A lone tryptophan, on a loop beside helices rich in arginine, lysine and aromatic residues, marked the site on holo-[acyl-carrier-protein] synthase from Pelodictyon phaeoclathratiforme. The binder was an antibody Fv. Nothing was measured in a lab: structures were predicted, and each effect was judged by how the model scored the interface.

Target sequence: MEIGVDIVDLDRIEKAYNRYGVKFLQRFLSEEEITLCLQKPQVIASIAGRFAAKEAVVKALGTGFSSGVHWKSFAILNDKQGRPFVQPADAGCFPACGAIKISIAHDRHAAIATALIEWV

Starting design: VH: QVQLVQSGAEVKKPGASVKVSCKASGYTFTSSSTHWVRQAPGQGLEWIGYIFPDNGDAYYNQKFKNRVTMTRDTSTSTAYMELSRLRSEDTAVYYCAREGWTDRDLDYYDMIWGQGTTLTVSS VL: DIQMTQSPSSLSASVGDRVTITCKASQSSSLGLDLTVNWYQQKPGKAPKLLIYATSSLQSGVPSRFSGSGSGTDFTLTISPVQAEDFATYYCQQDNGPPLTFGAGTKLELK

Structure prediction before any mutation:
Amino acid sequence: MEIGVDIVDLDRIEKAYNRYGVKFLQRFLSEEEITLCLQKPQVIASIAGRFAAKEAVVKALGTGFSSGVHWKSFAILNDKQGRPFVQPADAGCFPACGAIKISIAHDRHAAIATALIEWV
Amino acid sequence: QVQLVQSGAEVKKPGASVKVSCKASGYTFTSSSTHWVRQAPGQGLEWIGYIFPDNGDAYYNQKFKNRVTMTRDTSTSTAYMELSRLRSEDTAVYYCAREGWTDRDLDYYDMIWGQGTTLTVSS
Amino acid sequence: DIQMTQSPSSLSASVGDRVTITCKASQSSSLGLDLTVNWYQQKPGKAPKLLIYATSSLQSGVPSRFSGSGSGTDFTLTISPVQAEDFATYYCQQDNGPPLTFGAGTKLELK
Repeated sequence: MEIGVDIVDLDRIEKAYNRYGVKFLQRFLSEEEITLCLQKPQVIASIAGRFAAKEAVVKALGTGFSSGVHWKSFAILNDKQGRPFVQPADAGCFPACGAIKISIAHDRHAAIATALIEWV
Repeated sequence: QVQLVQSGAEVKKPGASVKVSCKASGYTFTSSSTHWVRQAPGQGLEWIGYIFPDNGDAYYNQKFKNRVTMTRDTSTSTAYMELSRLRSEDTAVYYCAREGWTDRDLDYYDMIWGQGTTLTVSS
Repeated sequence: DIQMTQSPSSLSASVGDRVTITCKASQSSSLGLDLTVNWYQQKPGKAPKLLIYATSSLQSGVPSRFSGSGSGTDFTLTISPVQAEDFATYYCQQDNGPPLTFGAGTKLELK
């Protein structure tokens, strides 16, 4: 069982988004993720939460962005109840892991995400 | 020092394809986007697209209607742009450029250009 | 797509003059963002060189006689005082999202 955590300053995300616009989002988000973020009332918090979640997942994997894992190897989507979950970009993109669970929270200053990987 | 060295001049006939290379040095190739821009003789600059070299995701000006493909080889730090179904109006100098920003250093910015590759398309 | 209308298309100046080049976007950003522009200098046979990024930020190594300003859809590059090496073509570029369109250019010529 592996855990990763990351915290992201909302002001940093806001400055990046204001400066680079969609280029910034395209760096680390799929088109589906971009659509989800731009629909939220707190756009910056939604972007920052996904940034933190992707960092947390990579930390829990322990490989960094290597062994075929990149920012867009997976997406952070929402289920019917609005809970965030990890969706691999294709069926075999992650090495030998069972379930990846994430949780995301924010206040007015920061977004934090945790990732838990259970090996099968 | 950041440097982009492009492949040499090309002469092509209408309907052919061209693939231009852009070899990067002096920076971490996978941490910066690479842009392609062209300039027809006596004309201004026209943006073609950019690629993120770490995952290969590319974003194109729709003007090129699926005629352009951007790729890269991270083992050689080289970006490629292929333009197919060439027309005489594709005659231009083609530039690659490195846009120097990352999700880690938002206070830094630069745009460093390659020397250009001249493409002539004539019947 | 955002079109960038640059004016004038050419102008003549003497060394020591103050020169202003304008660039107007056809629309503001639809993403709740303010547009930003880059300014480039290009000499014949050479690749463009970045002068100004993020509308008003002076690139390292660029003389302080170059300045950029603007907001909304209206942007300017100012050169004051013009020097002999400043005779070139200048381009603005909108850089907030694809397509990253350029203005048509302004040729600055010695009077």

Binder residues are labelled HC for the heavy chain or LC for the light chain, and unlabelled residues belong to the target. Numbering is sequential along each chain.

The first step changed HC aspartate 57 to tryptophan, HC aspartate 103 to arginine and LC leucine 100 to tyrosine. The old residues had, respectively, formed a salt bridge with Lys72, made a backbone hydrogen bond with Arg12 and grazed Lys23. Predicted binding was far weaker, and the start remained the working design. The model could not place the variant reliably. Removing acids and adding a base probably suited this positive surface poorly, though no single mutation could be blamed.

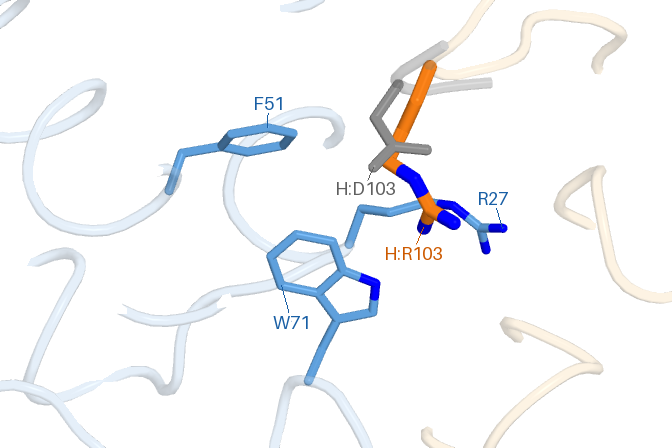
HC aspartate 103 to arginine is shown with the old side chain gray, the new one orange, and target residues Arg27, Phe51 and Trp71 blue. Each close-up shows one of several predicted models, with close polar atoms joined by dashes; the text follows the consensus of the predictions, so the two can differ.

Next came HC phenylalanine 52 to aspartate, in CDR-H2, where the ring had rested against Gln26 and Arg27. This variant scored far below the working design and was dropped. Its pose was too uncertain to interpret, but a small charged group may have been a poor substitute for nonpolar packing.

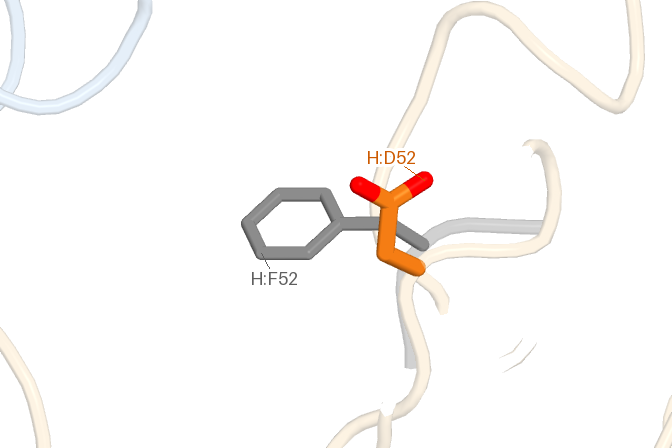
HC phenylalanine 52 to aspartate is shown with the old binder laid onto the new pose and no target residue near enough to draw.

In CDR-L3, LC aspartate 95 to threonine replaced a salt-bridge partner of Arg19. Computed binding went down, so the aspartate stayed. Threonine made a backbone hydrogen bond with Lys23 instead, which suggested that a neutral residue could not stand in for an acid among these basic side chains.

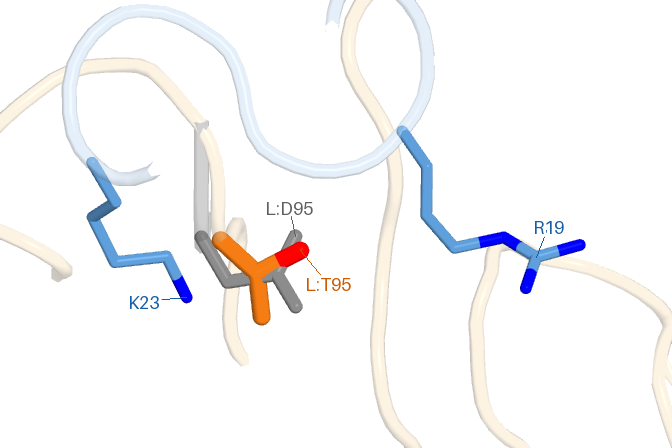
LC aspartate 95 to threonine is shown with Arg19 and Lys23.

HC serine 32 to tyrosine altered a CDR-H1 position with no consistent target contact. Predicted affinity was higher, and the mutation entered the working design. The tyrosine made no lasting contact either, but HC Asp103 gained a salt bridge with Arg27 and a hydrogen bond to Trp71. The benefit may have been indirect, although those same bonds had appeared in the previous, unfavorable step and so did not explain it alone.

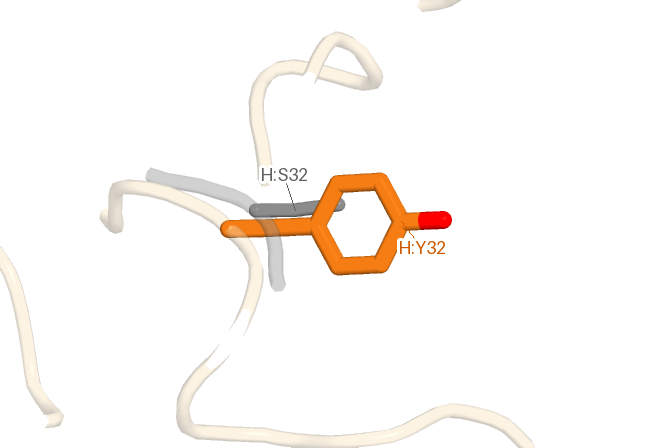
HC serine 32 to tyrosine is shown with no target residue in drawing range.

The following step combined HC aspartate 103 to leucine, LC leucine 33 to arginine and LC aspartate 34 to proline. HC Asp103, in CDR-H3, had bonded with Arg12, Arg27 and Trp71. In CDR-L1, LC Leu33 had lain against Tyr17 and Gly21, while LC Asp34 brushed Asn18. Computed binding went up, and all three mutations were carried forward.

HC Leu103 kept the backbone bond with Arg12 and nestled among Phe24, Arg27, Phe28, Phe51 and Trp71. LC Arg33 hydrogen bonded to the backbone of Tyr17, Asn18 and Arg19, LC Pro34 leaned on Asn18, and LC Asp95 lost its bridge to Arg19. Filling a largely aromatic pocket with a nonpolar side chain was a plausible source of the gain, but this step did not isolate it.

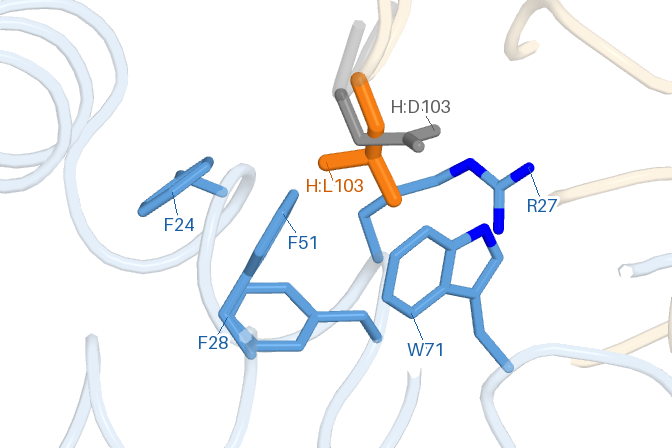
HC aspartate 103 to leucine is shown among Phe24, Arg27, Phe28, Phe51 and Trp71.

LC arginine 33 to isoleucine then replaced the side chain bonded to the backbone from Tyr17 to Arg19. The variant scored slightly above the working design and took its place. Isoleucine still packed against Tyr17 and Asn18, and LC Asp95 regained its bridge to Arg19. That recovery may have offset the lost hydrogen bonds.

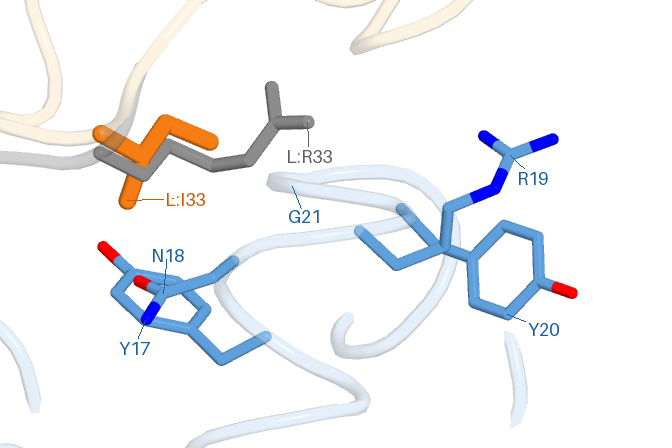
LC arginine 33 to isoleucine is shown beside the stretch from Tyr17 to Gly21.

HC arginine 104 to tryptophan changed a CDR-H3 residue that had paired with Glu55. Predicted binding was about the same, and arginine was retained. The new ring lay against Trp71, perhaps trading a salt bridge for packing of similar worth.

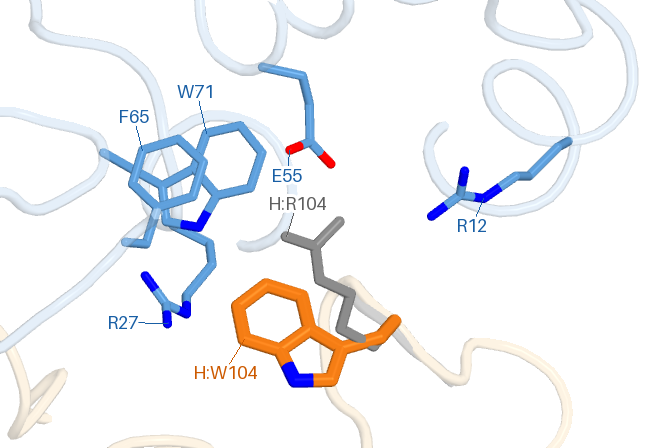
HC arginine 104 to tryptophan is shown with Arg12, Arg27, Glu55, Phe65 and Trp71.

Further along that loop, HC tyrosine 109 to aspartate replaced a ring resting on Tyr20. Computed binding held level, leaving the working design unchanged. Aspartate found no regular partner, so the ring's contact was probably dispensable or was offset by new backbone hydrogen bonds elsewhere.

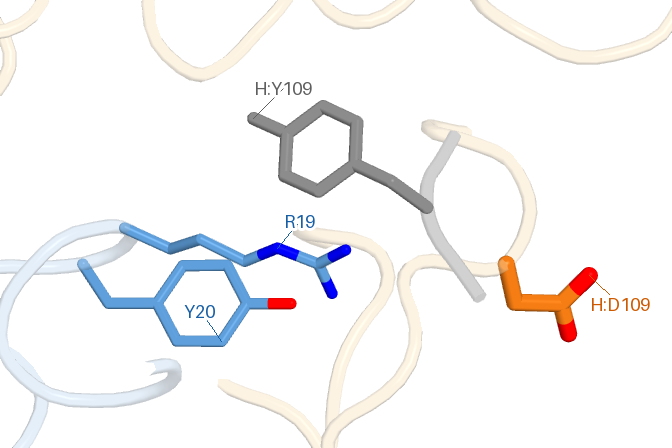
HC tyrosine 109 to aspartate is shown near Arg19 and Tyr20.

HC leucine 103 to methionine varied the occupant of the aromatic pocket. Predicted affinity hardly moved, and leucine stayed. Methionine packed against the same residues without the backbone bond to Arg12, suggesting that nonpolar bulk mattered more than exact shape.

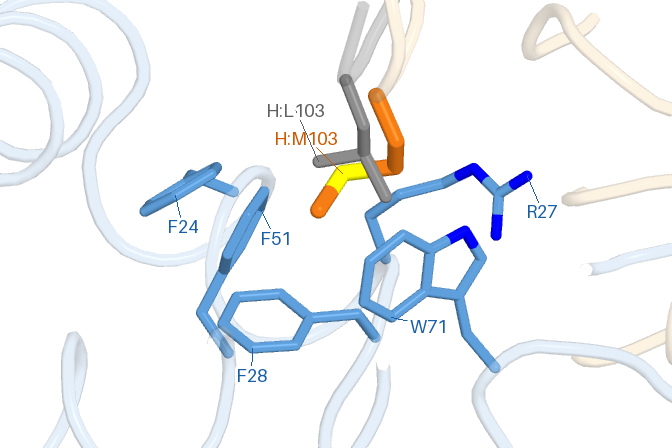
HC leucine 103 to methionine is shown among Phe24, Arg27, Phe28, Phe51 and Trp71.

HC phenylalanine 52 to leucine revisited the ring against Gln26 and Arg27. The variant scored level with the working design and was not adopted. Leucine touched only Arg27, which lost its salt bridge with HC Asp54 but gained backbone hydrogen bonds with HC Ser31 and HC Trp101. Given the earlier aspartate result, this position seemed to need a nonpolar group, though not necessarily a ring.

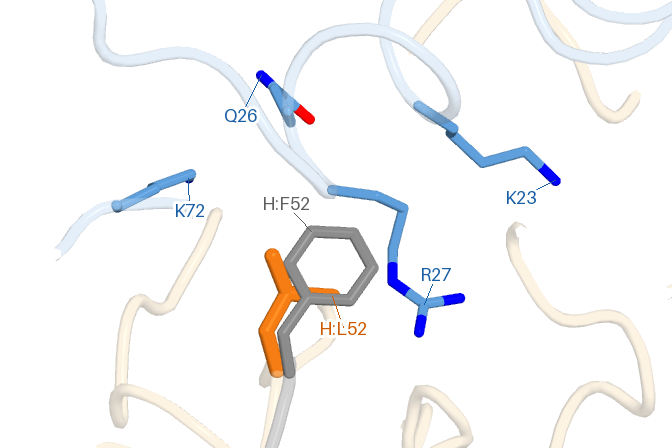
HC phenylalanine 52 to leucine is shown with Lys23, Gln26, Arg27 and Lys72.

HC arginine 104 to aspartate reversed the charge that had paired with Glu55. By the model, this variant was about as likely to bind, and it was set aside. Aspartate made no stable contact, implying that the salt bridge had contributed little.

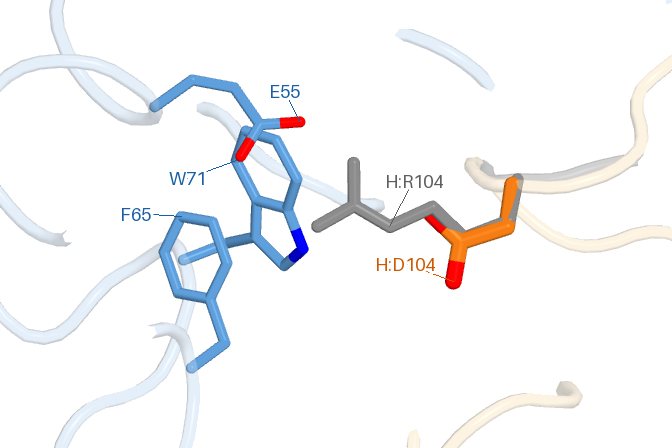
HC arginine 104 to aspartate is shown near Glu55, Phe65 and Trp71.

In CDR-H2, HC tyrosine 59 to leucine replaced a residue that packed against Gln26 and hydrogen bonded to Lys72. Predicted affinity was lower, so tyrosine was kept. Leucine still reached Gln26 but lacked the bond to Lys72, which also lost its salt bridge with HC Asp57. The tyrosine hydroxyl may have helped hold that lysine beside the acid.

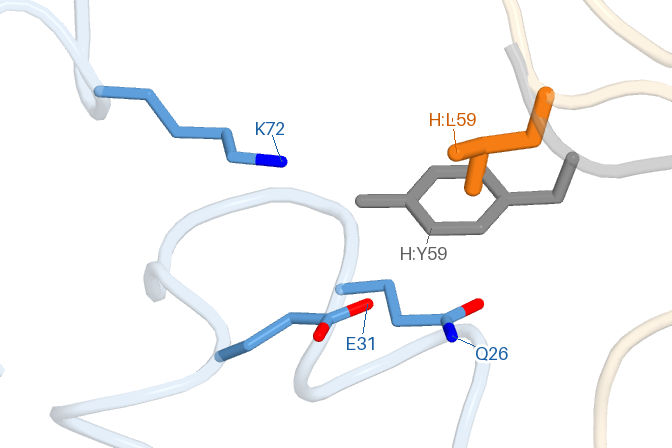
HC tyrosine 59 to leucine is shown with Gln26, Glu31 and Lys72.

Another step joined HC asparagine 55 to aspartate, HC leucine 103 to phenylalanine and LC proline 98 to leucine. The old residues had contacted His70, the aromatic pocket and Val22, respectively. Computed binding was essentially unchanged, and none was carried forward. Each replacement kept its predecessor's partners, consistent with a pocket that accepted several hydrophobic shapes, although opposing effects could have cancelled.

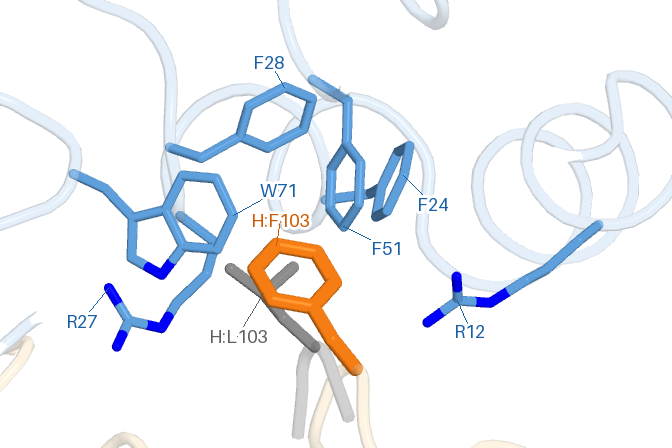
HC leucine 103 to phenylalanine is shown with Arg12, Phe24, Arg27, Phe28, Phe51 and Trp71.

LC proline 34 to threonine changed a residue at the edge of contact with Asn18. Predicted binding was slightly weaker, and proline remained. Threonine was just as peripheral, while LC Asn96 lost its hydrogen bond to the Arg19 backbone. Proline's rigidity may have helped shape CDR-L1, since its direct contact did not explain the difference.

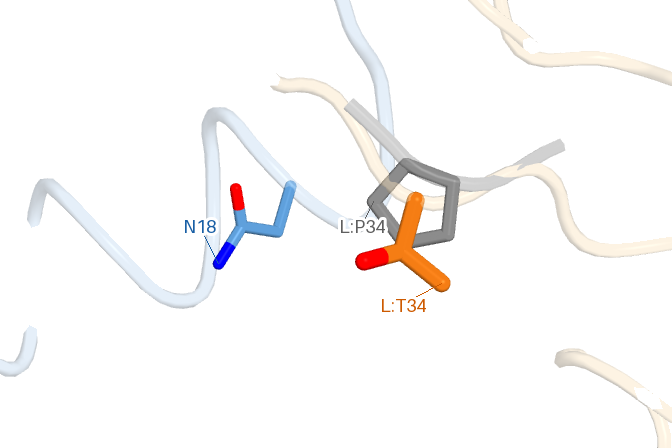
LC proline 34 to threonine is shown beside Asn18.

HC phenylalanine 52 to leucine, LC isoleucine 33 to arginine and LC proline 98 to leucine were then made together. The phenylalanine had touched Gln26 and Arg27, the isoleucine Tyr17 and Asn18, and the proline Val22. The combination scored on a par with the working design and was not kept. LC Arg33 added a salt bridge with Glu14 and a hydrogen bond to Asn18, LC Leu98 reached Lys23, and HC Leu52 gave up Gln26. Small gains and losses may have balanced.

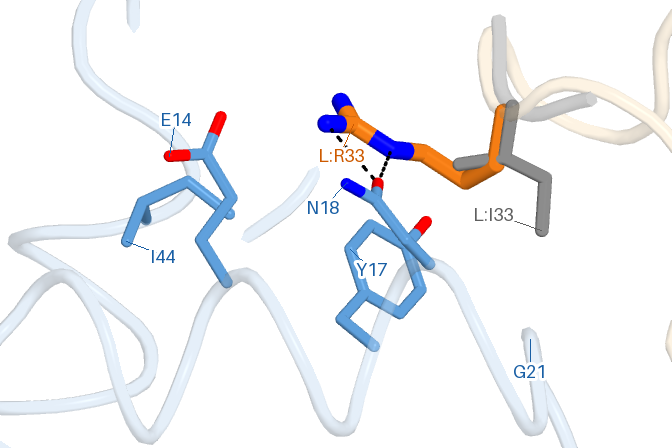
LC isoleucine 33 to arginine is shown with Glu14, Tyr17, Asn18, Gly21 and Ile44.

HC arginine 104 to glutamate put a longer acid in place of the partner of Glu55. Predicted affinity stayed about the same, and the working design kept arginine. Glutamate only skimmed Trp71, adding to the evidence that charge mattered little here.

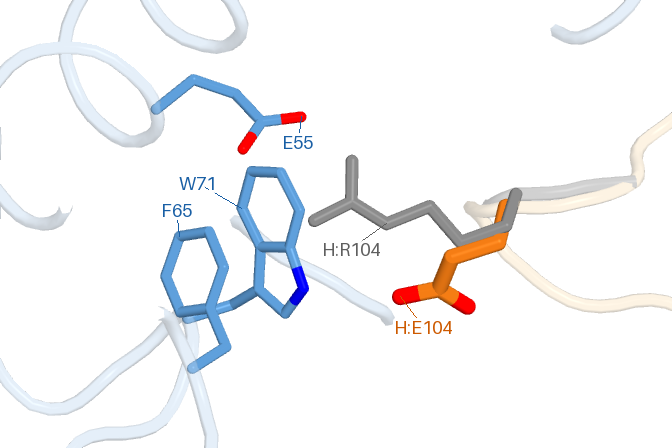
HC arginine 104 to glutamate is shown near Glu55, Phe65 and Trp71.

At the base of CDR-H3, HC glutamate 99 to tyrosine replaced an acid paired with Lys23. Computed binding went down sharply, and the mutation was discarded. Tyrosine lay against the lysine without balancing its charge, and LC Asp95 lost its bridge to Arg19. The missing charge at Lys23, perhaps together with the added bulk, was the likely cause.

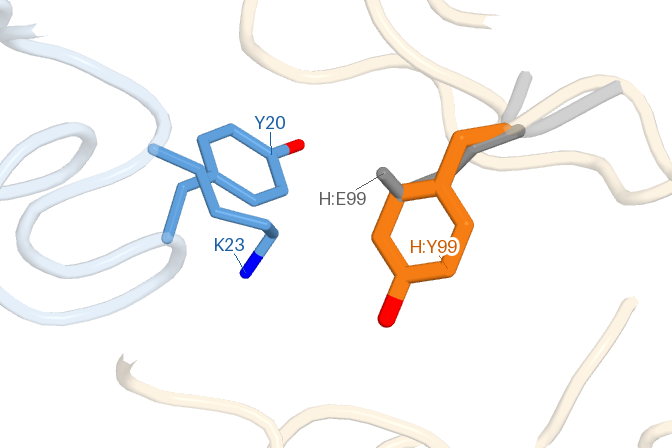
HC glutamate 99 to tyrosine is shown with Tyr20 and Lys23.

The best design overall came from the sixth step and scored far above the start, with a confidently predicted interface. It differed from the start by HC serine 32 to tyrosine, HC aspartate 103 to leucine, LC leucine 33 to isoleucine and LC aspartate 34 to proline.

Final design: VH: QVQLVQSGAEVKKPGASVKVSCKASGYTFTSYSTHWVRQAPGQGLEWIGYIFPDNGDAYYNQKFKNRVTMTRDTSTSTAYMELSRLRSEDTAVYYCAREGWTLRDLDYYDMIWGQGTTLTVSS VL: DIQMTQSPSSLSASVGDRVTITCKASQSSSLGIPLTVNWYQQKPGKAPKLLIYATSSLQSGVPSRFSGSGSGTDFTLTISPVQAEDFATYYCQQDNGPPLTFGAGTKLELK

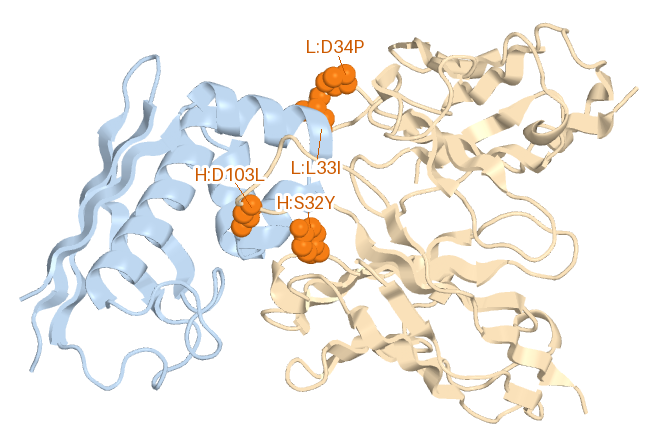
The whole final complex is shown with the target pale blue, the binder pale orange and the side chains that differ from the start as orange spheres.

For this target, the predictions favored acids facing the basic residues, especially HC Glu99 at Lys23 and LC Asp95 at Arg19 and Lys23. They also favored a nonpolar side chain at HC 52 against Arg27, and tyrosine at HC 59 sharing Lys72 with HC Asp57. The highest-scoring designs filled the pocket of Phe24, Phe28, Phe51 and Trp71 from HC 103, using leucine, methionine or, alongside other mutations, phenylalanine. HC Trp101 covered Tyr20, Lys23, Phe24 and Arg27 but was never varied. Tyrosine was preferred at HC 32 despite making no steady contact, and LC Ile33 and LC Pro34 each held a slight edge, while HC 104 and HC 109 tolerated the replacements tried. By the model, the changes to avoid were removing the acid at HC 99 or LC 95, placing one at HC 52, giving up the hydrogen bond from HC 59, and combining tryptophan at HC 57 with arginine at HC 103 and tyrosine at LC 100.